Scientist: How does a nanobody grip a surface where hydrophobic side chains and exposed strand backbone lie among glutamates? That is the problem posed by this site on a response regulator receiver protein from Methanofollis.

The target sequence is: MGHNVLVVDDDRVTLEMMDLILHRIGYEPLIPQSIPEALEIARKRRPDLILLDVQMAPVDGWGFLDALLEGRAGADIPVMLFTARHLLPEEYARYGRRVVGVLEKPISPLELKEALDGYFSEGSG

The starting nanobody is: QVQLVESGGGLVQAGGSLRLSCAASGSIKFTGMMGWYRQAPGKQRELVAAISKEGSIGYADSVKGRFTLSRDNAKNTVYLQMNSLKPEDTAVYYCNVLGYRMYWGQGTQVTVSS

Predicted complex (target, then binder):
């Protein structure tokens, strides 16, 4: 049974793709129906990792991260950014120590597997 | 895993210059943001400067106009040119890389004497 990975993205096509890819590469995706549901899942299910898109509307990924940090139950869940938009240095200064990593879209299933396997193997302990 | 090799620290008189470098190696496929933090005795580690893979750069206000960050993507190396150094710049400087994990160098001491 693989790690639970919550995917937070407002693009349904991306969510459907990630559902299939994450299963195929050995992970257990959690796919919310909405951003409020994503917060609820994070707090109640406590996934092993959140893959968070920055470029979302009406609340962007930074707004999601701020909301997660306000809740005690979600504040320690690892967040990896998964986004097509490159981080600005100002965003890195403000949020960089709160995220565990960044993956850029698009990503192949092999690349995603390499990154997640690397993350979890380095963090297991 | 990503390994970071820092160099260029040392002792310098106020008004002087130093150039720090940091080379990243290993699993560098996912390295995007690179930069420098510093930590003075009794203070929290603070961002000095960061550069994206595309070349967008940010500086802490306290170093703007004096420090210049550059990046050689072919070598996966960043350089911090530090000019007009002040005693307040005395700190351990840490190279930092954000990839699928956040990686830190071991740190290099910069000491600015008056």
């Amino acid at each position: 049974m693989g790690h639970n990975v919550l995917v937070v993205d407002d693009d349904r096509v991306t969510l459907e793709m990630m559902d299939l890819i994450l299963h195929r590469i050995g992970y257990e995706p959690l796919i919310p129906q909405s951003i409020p549901e994503a917060l609820e899942i994070a707090r109640k299910r406590r996934p092993d990792l959140i893959l968070l898109d920055v470029q979302m509307a009406p609340v962007d990924g930074w707004g999601f991260l701020d909301a997660l940090l306000e809740g005690r139950a979600g504040a320690d869940i690892p967040v990896m950014l998964f986004t097509a938009r490159h981080l600005l240095p100002e965003e890195y200064a403000r949020y960089g120590r709160r995220v565990v990593g960044v993956l850029e879209k698009p990503i192949s299933p092999l690349e995603l597997k390499e990154a997640l396997d690397g993350y979890f193997s380095e963090g297991s302990g | 895993q990503v390994q970071l090799v820092e160099s260029g620290g040392g002792l310098v008189q106020a008004g002087g210059s130093l150039r720090l470098s940091c080379a990243a190696s290993g699993s560098i496929k996912f390295t995007g943001m690179m930069g420098w933090y510093r930590q003075a005795p009794g203070k929290q580690r603070e961002l000095v400067a960061a550069i994206s893979k595309e070349g967008s750069i940010g500086y802490a206000d306290s170093v703007k106009g004096r420090f210049t960050l550059s990046r050689d993507n072919a070598k996966n190396t960043v350089y911090l040119q530090m000019n007009s150094l002040k005693p307040e710049d005395t700190a351990v400087y840490y190279c930092n890389v954000l990839g699928y994990r956040m990686y830190w160098g071991q740190g290099t001491q910069v000491t600015v004497s008056s």

Colleague: It has to cover the nonpolar patches while satisfying the polar groups it buries. All structures and outcomes here are computed predictions, untested by experiment. Numbering runs sequentially along each chain, without an antibody scheme.

Scientist: Take Gly99Met with Arg101Trp, in the binder's CDR3. Gly99 makes a backbone hydrogen bond with target Val102. Arg101 bonds to target Tyr119's backbone and forms a salt bridge with Glu122, packing against both. Is the pair likely to harm binding?

Colleague: Yes, it is predicted to be very harmful. No reliable pose emerges. Added bulk may disturb the loop, but either replacement could be responsible.

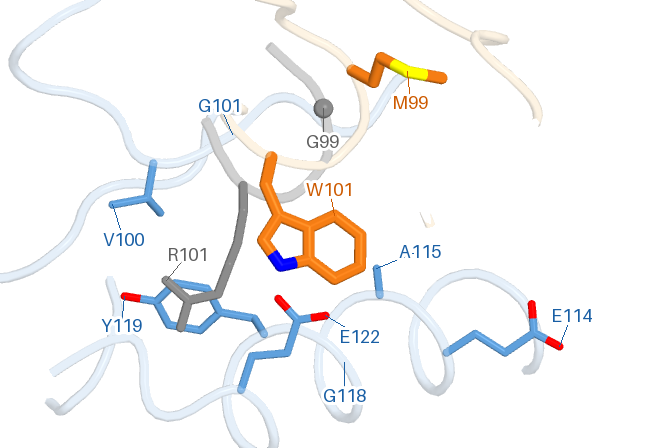
Gly99Met and Arg101Trp near target Val100, Tyr119 and Glu122, with old side chains gray, new ones orange and target residues blue. Throughout, dashed lines are the polar contacts of just the one model drawn; the description keeps to bonds found in a majority of the models.

Scientist: True or false: Gly99Phe alone, at that backbone contact with target Val102, would boost affinity.

Colleague: False; predicted affinity falls sharply, with no dependable pose. Glycine probably permits a close approach or backbone shape that a side chain prevents.

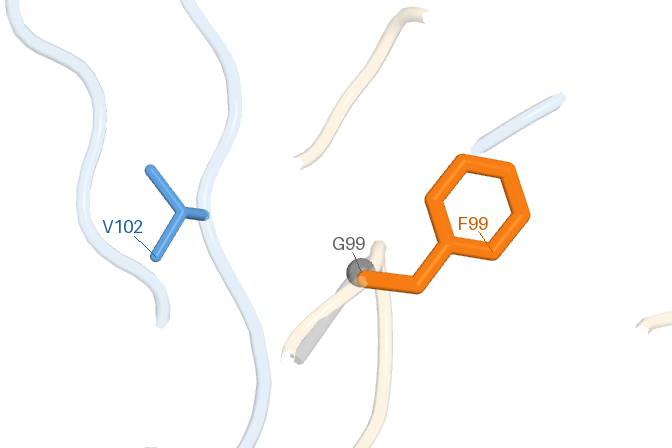
Gly99Phe beside target Val102.

Scientist: Binder Tyr103, in CDR3, hydrogen-bonds to target Glu122. How does Tyr103Asp fare against the starting design?

Colleague: Far worse in the predictions, and the complex is unresolved. Aspartate lacks tyrosine's reach and cannot normally donate that bond.

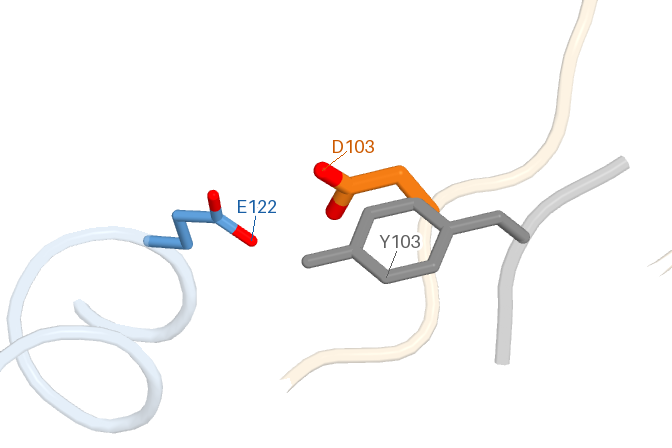
Tyr103Asp beside target Glu122.

Scientist: Ser56, in CDR2, rests against target Pro89. Should I expect a boost from Ser56Glu together with Gly99Val, at the Val102 contact?

Colleague: No, expect a steep decline, with no settled pose. That fits a need for glycine at 99, though the glutamate's share is unknown.

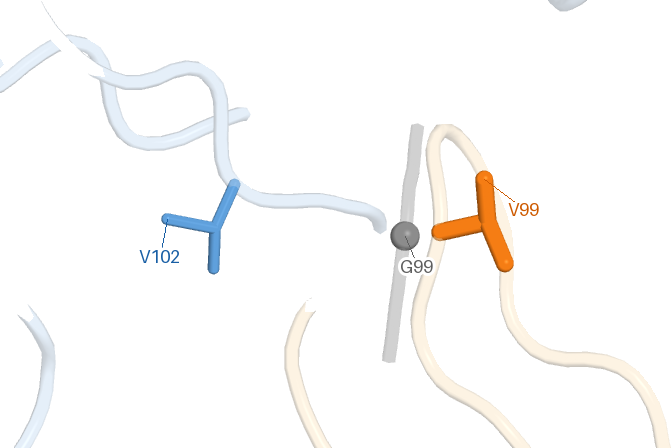
Gly99Val beside target Val102.

Scientist: Ile57, in CDR2, only grazes target Pro89. Does Ile57Arg improve or worsen binding when paired with Tyr103Met, which removes the hydroxyl bonded to Glu122?

Colleague: The pair greatly worsens predicted binding and leaves the pose uncertain. Losing the tyrosine may suffice, so this says little about Arg57.

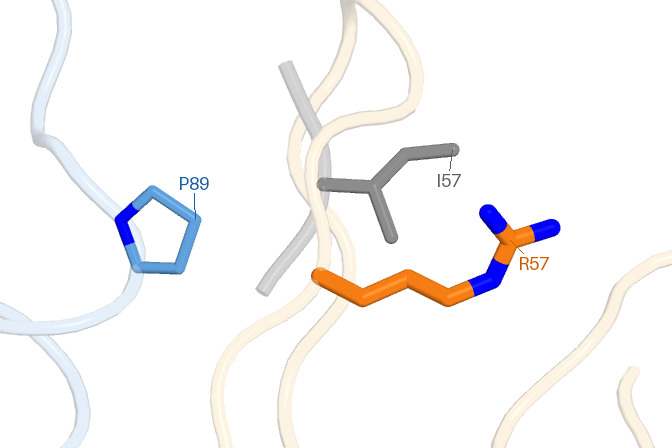
Ile57Arg beside target Pro89.

Scientist: Gly58, also in CDR2, hardly reaches target Pro89. Is Gly58Lys likely to be harmful alongside Arg101Glu, at the Tyr119 and Glu122 contact?

Colleague: Yes, this mutant is predicted to bind more weakly, and has no trustworthy pose. Glu101 could repel target Glu122, but the two effects cannot be separated.

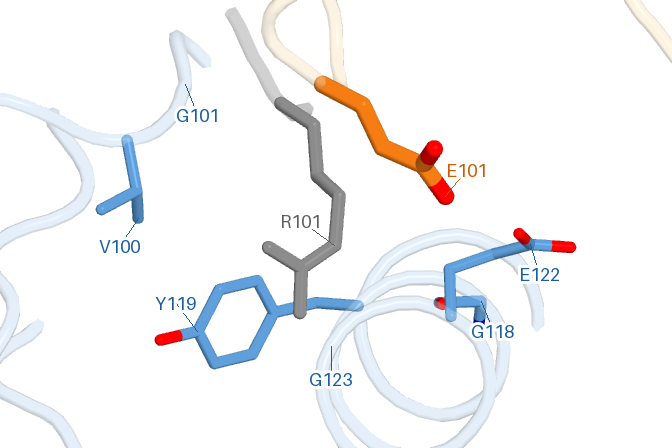
Arg101Glu near target Gly118, Tyr119 and Glu122.

Scientist: Ser52, in CDR2, brushes target Leu87. True or false: Ser52Phe would raise affinity.

Colleague: False; computed affinity drops heavily, and no convincing complex forms. A light contact need not mean spare room, and the ring may crowd the target's loop.

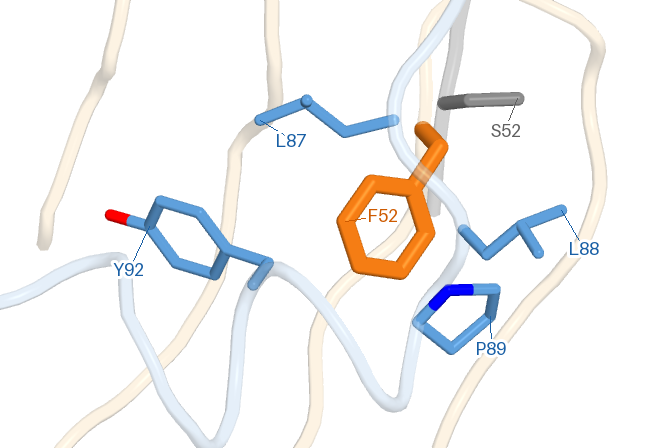
Ser52Phe near target Leu87, Pro89 and Tyr92.

Scientist: Back to binder Tyr103 and its bond to target Glu122: how does Tyr103Ser compare?

Colleague: It is predicted to fare far worse, again without a clear pose. A hydroxyl alone is evidently insufficient. The ring may provide reach or support the binder's loop.

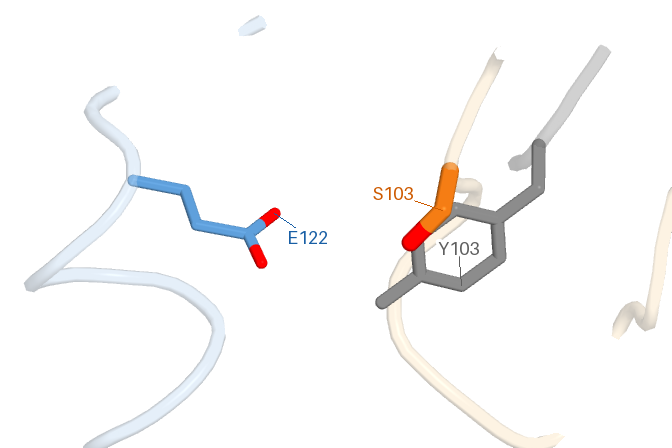
Tyr103Ser beside target Glu122.

Scientist: Lys29, in CDR1, forms a salt bridge with target Glu114. Should I expect Lys29Tyr to help?

Colleague: No, expect weaker binding. The placement becomes uncertain, plausibly because a neutral ring cannot replace a positive charge beside this acidic helix.

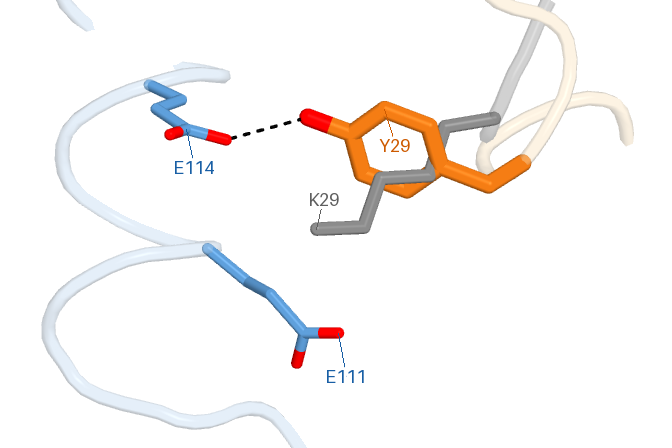
Lys29Tyr near target Glu111 and Glu114.

Scientist: Does Arg101Ser alone, giving up arginine's contacts with target Tyr119 and Glu122, improve or worsen binding?

Colleague: It worsens predicted binding greatly. With no credible pose to inspect, I cannot say which loss matters, or whether the loop itself changes.

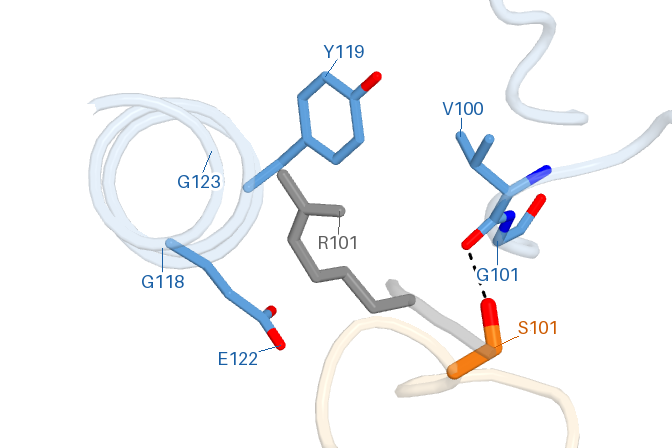
Arg101Ser near target Gly118, Tyr119 and Glu122.

Scientist: Tyr100, in CDR3, lies against target Ala115, Gly118 and Tyr119 and hydrogen-bonds to Glu122. Is Tyr100Trp likely to be harmful?

Colleague: No, it is predicted to be highly beneficial, and this becomes the best design so far. Trp100 sits differently, against target Leu103, Glu111, Glu114 and Ala115, while binder Phe30 gives up Leu103 and Ala115. The larger ring probably fills the space between strand and helix better. Binder Met33 also gains contact with target Pro89, Leu98 meets Val99, and Arg101 now bonds to Gly118's backbone.

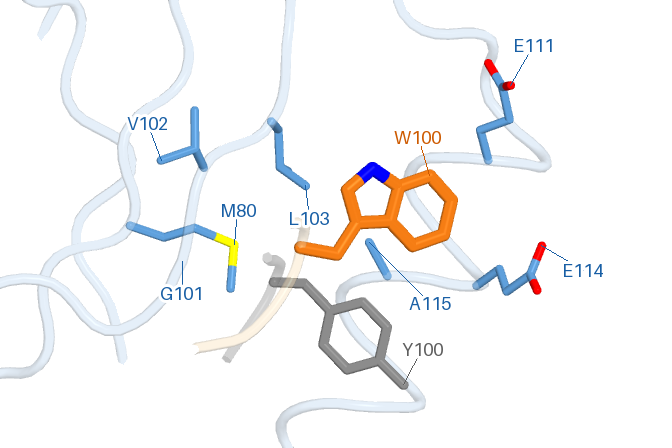
Tyr100Trp among target Leu103, Glu111, Glu114 and Ala115.

Scientist: With Trp100 kept, binder Arg101 has that Gly118 bond, its Tyr119 packing and its Glu122 salt bridge. True or false: Arg101Leu would boost affinity.

Colleague: False; modelled affinity falls a long way, and the pose is unreliable. A branched, nonpolar side chain may suit this polar edge poorly.

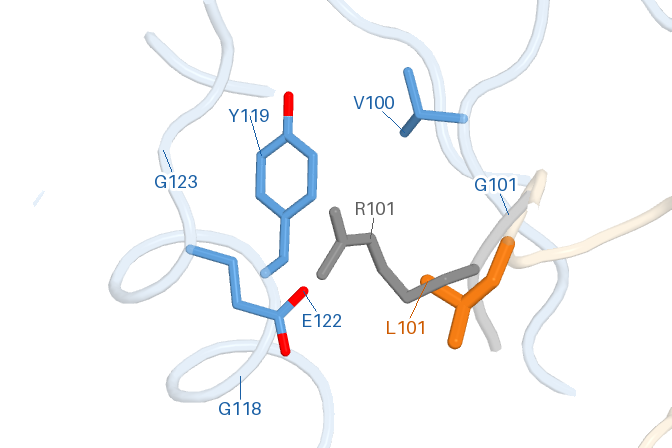
Arg101Leu, laid onto the earlier design's pose, near target Gly118, Tyr119 and Glu122.

Scientist: How does Arg101Gln, replacing those same contacts, fare against the best design so far?

Colleague: About equally in the predictions, so arginine stays. Gln101 only skims the target around Val100, Tyr119 and Glu122, and binder Arg45 loses its bond to target Arg97's backbone. The salt bridge therefore seems dispensable, at least with Trp100 present.

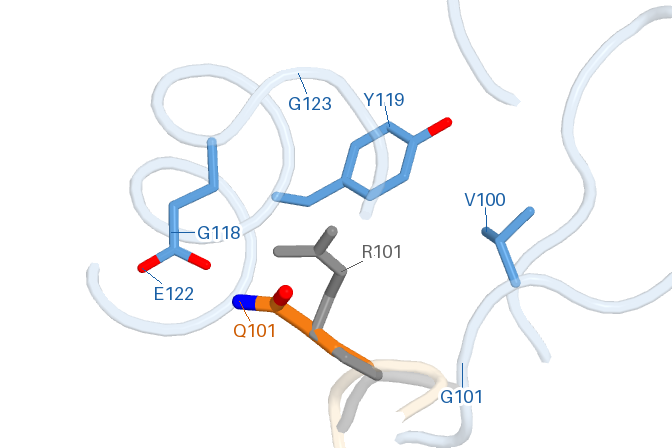
Arg101Gln near target Val100, Tyr119 and Glu122.

Scientist: In CDR2, Ser56 packs against target Pro89, and Gly58 just grazes it. Should I expect a boost from Ser56Asp with Gly58Lys?

Colleague: Yes, a boost is expected, and both carry forward in the best design so far. Asp56 keeps the Pro89 contact, while Lys58 stretches across target Pro89, Glu90 and Ala93. That extra coverage may explain the gain, but neither replacement appears alone, and Lys58 also featured in the poorer Arg101Glu mutant.

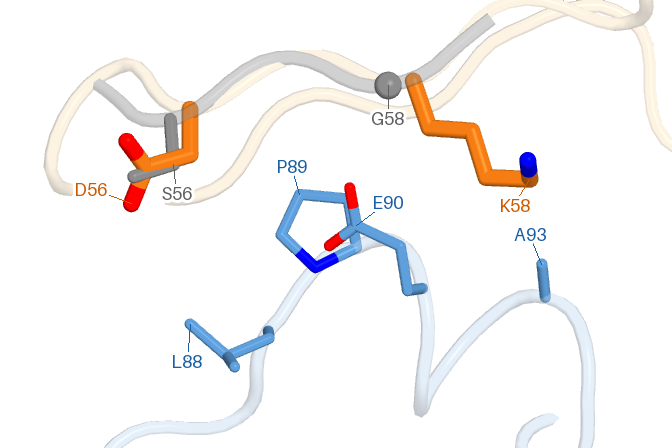
Ser56Asp and Gly58Lys near target Pro89, Glu90 and Ala93.

Scientist: Binder Ser52 now touches target Pro89, and Arg101 still engages Tyr119 and Glu122. Does Ser52Asn with Arg101Gly improve or worsen binding?

Colleague: Neither; the prediction looks neutral, and the pair is not kept. Asn52 hydrogen-bonds to target Leu87's backbone, Gly101 scarcely contacts anything, and binder Arg45 is no longer close to the like-charged target Arg97. Gains may offset losses. The contacts don't explain why glycine is tolerated here when leucine and serine fare badly in earlier designs.

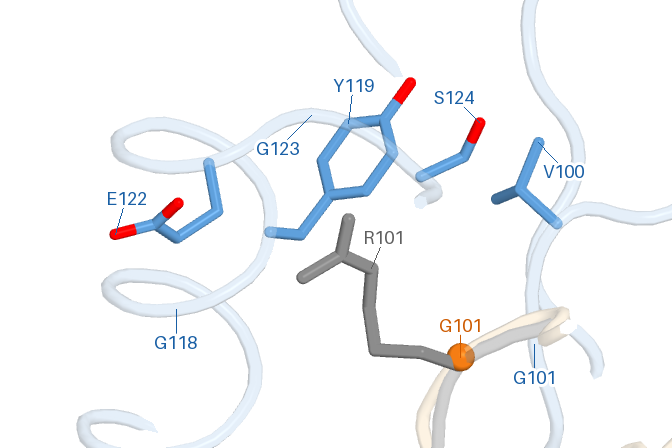
Arg101Gly near target Val100, Gly101 and Glu122.

Scientist: Gly32, in CDR1, has no steady target contact. Glu54, in CDR2, packs against and hydrogen-bonds to target His86. Is Gly32Lys with Glu54Asp likely to be harmful?

Colleague: Yes, severely so in the predictions. Yet Asp54 keeps the His86 contacts, and Lys32 packs against target Val102 and Glu104, forming a salt bridge with the latter. Binder Phe30 loses its hold on those same two residues. Displacing that ring may cost more than the bridge returns, though the shorter acid could contribute.

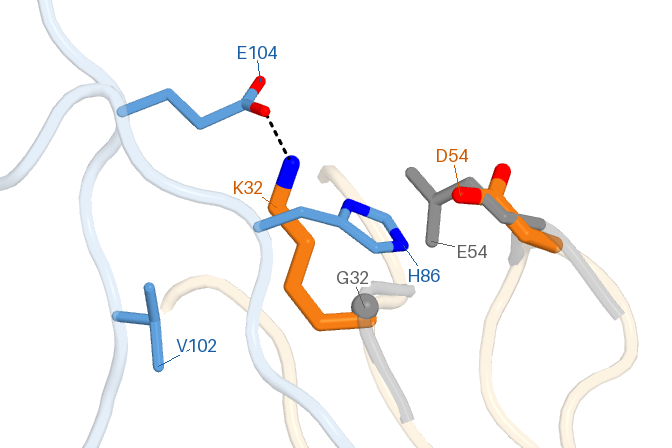
Gly32Lys and Glu54Asp near target His86, Val102 and Glu104.

Scientist: Binder Trp100 lies against target Leu103, Glu111, Glu114 and Ala115. True or false: Trp100Arg would boost affinity.

Colleague: False; predicted affinity goes down. Arg100 keeps Leu103 and forms a salt bridge with Glu111, but loses Glu114 and Ala115. Binder Lys29 also loses its Glu114 bridge, and Phe30 leaves Val102 and Glu104. Broad packing seems more valuable here than matching charge.

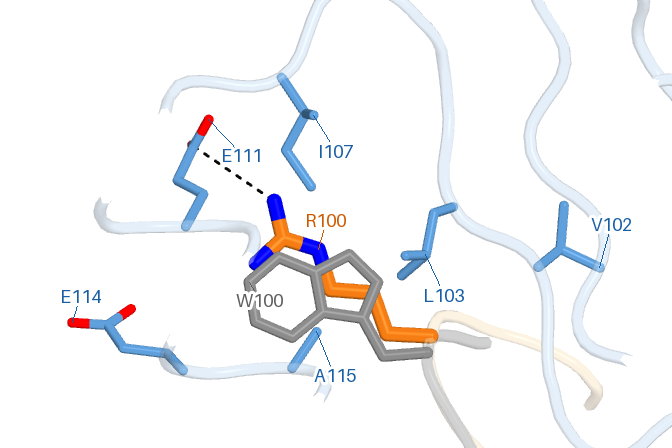
Trp100Arg among target Leu103, Glu111, Glu114 and Ala115.

Scientist: Which design is best overall?

Colleague: The one carrying Ser56Asp, Gly58Lys and Tyr100Trp, predicted to bind far better than the start, with a confidently modelled interface.

Its sequence is: QVQLVESGGGLVQAGGSLRLSCAASGSIKFTGMMGWYRQAPGKQRELVAAISKEGDIKYADSVKGRFTLSRDNAKNTVYLQMNSLKPEDTAVYYCNVLGWRMYWGQGTQVTVSS

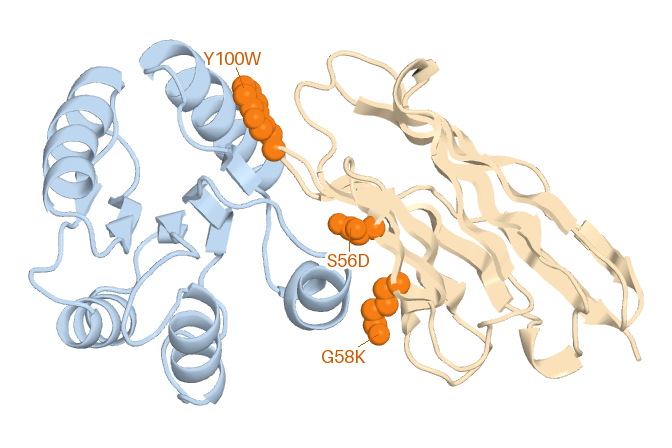
The final complex, with the target pale blue, the binder pale orange and side chains that differ from the start as orange spheres.

Scientist: So what does this target want from a binder?

Colleague: The predictions favor a CDR3 lying close along the target's strand, with binder Gly99 and Met102 bonding backbone to backbone with target Val102 and Val100. They favor glycine at 99 and a broad aromatic at 100, with tryptophan the best tried. Tyrosine is preferred at 103, although it has no steady target contact in the final complex. Position 101 is less clear: arginine or glutamine serves, as does glycine alongside Asn52, while serine, leucine and the mutants containing glutamate or tryptophan fare poorly.

Around that core, binder Met33, Tyr37, Leu47, Ala50 and Leu98 enclose target Tyr92, and Asn96 hydrogen-bonds to it, though none of these is varied. The predictions also favor Lys29 facing target Glu114, a small polar residue at 52, and the Asp56 and Lys58 pair over Pro89. They argue against bulk at 52 or 99, and against new salt bridges that come at the expense of aromatic packing by binder Phe30 and Trp100.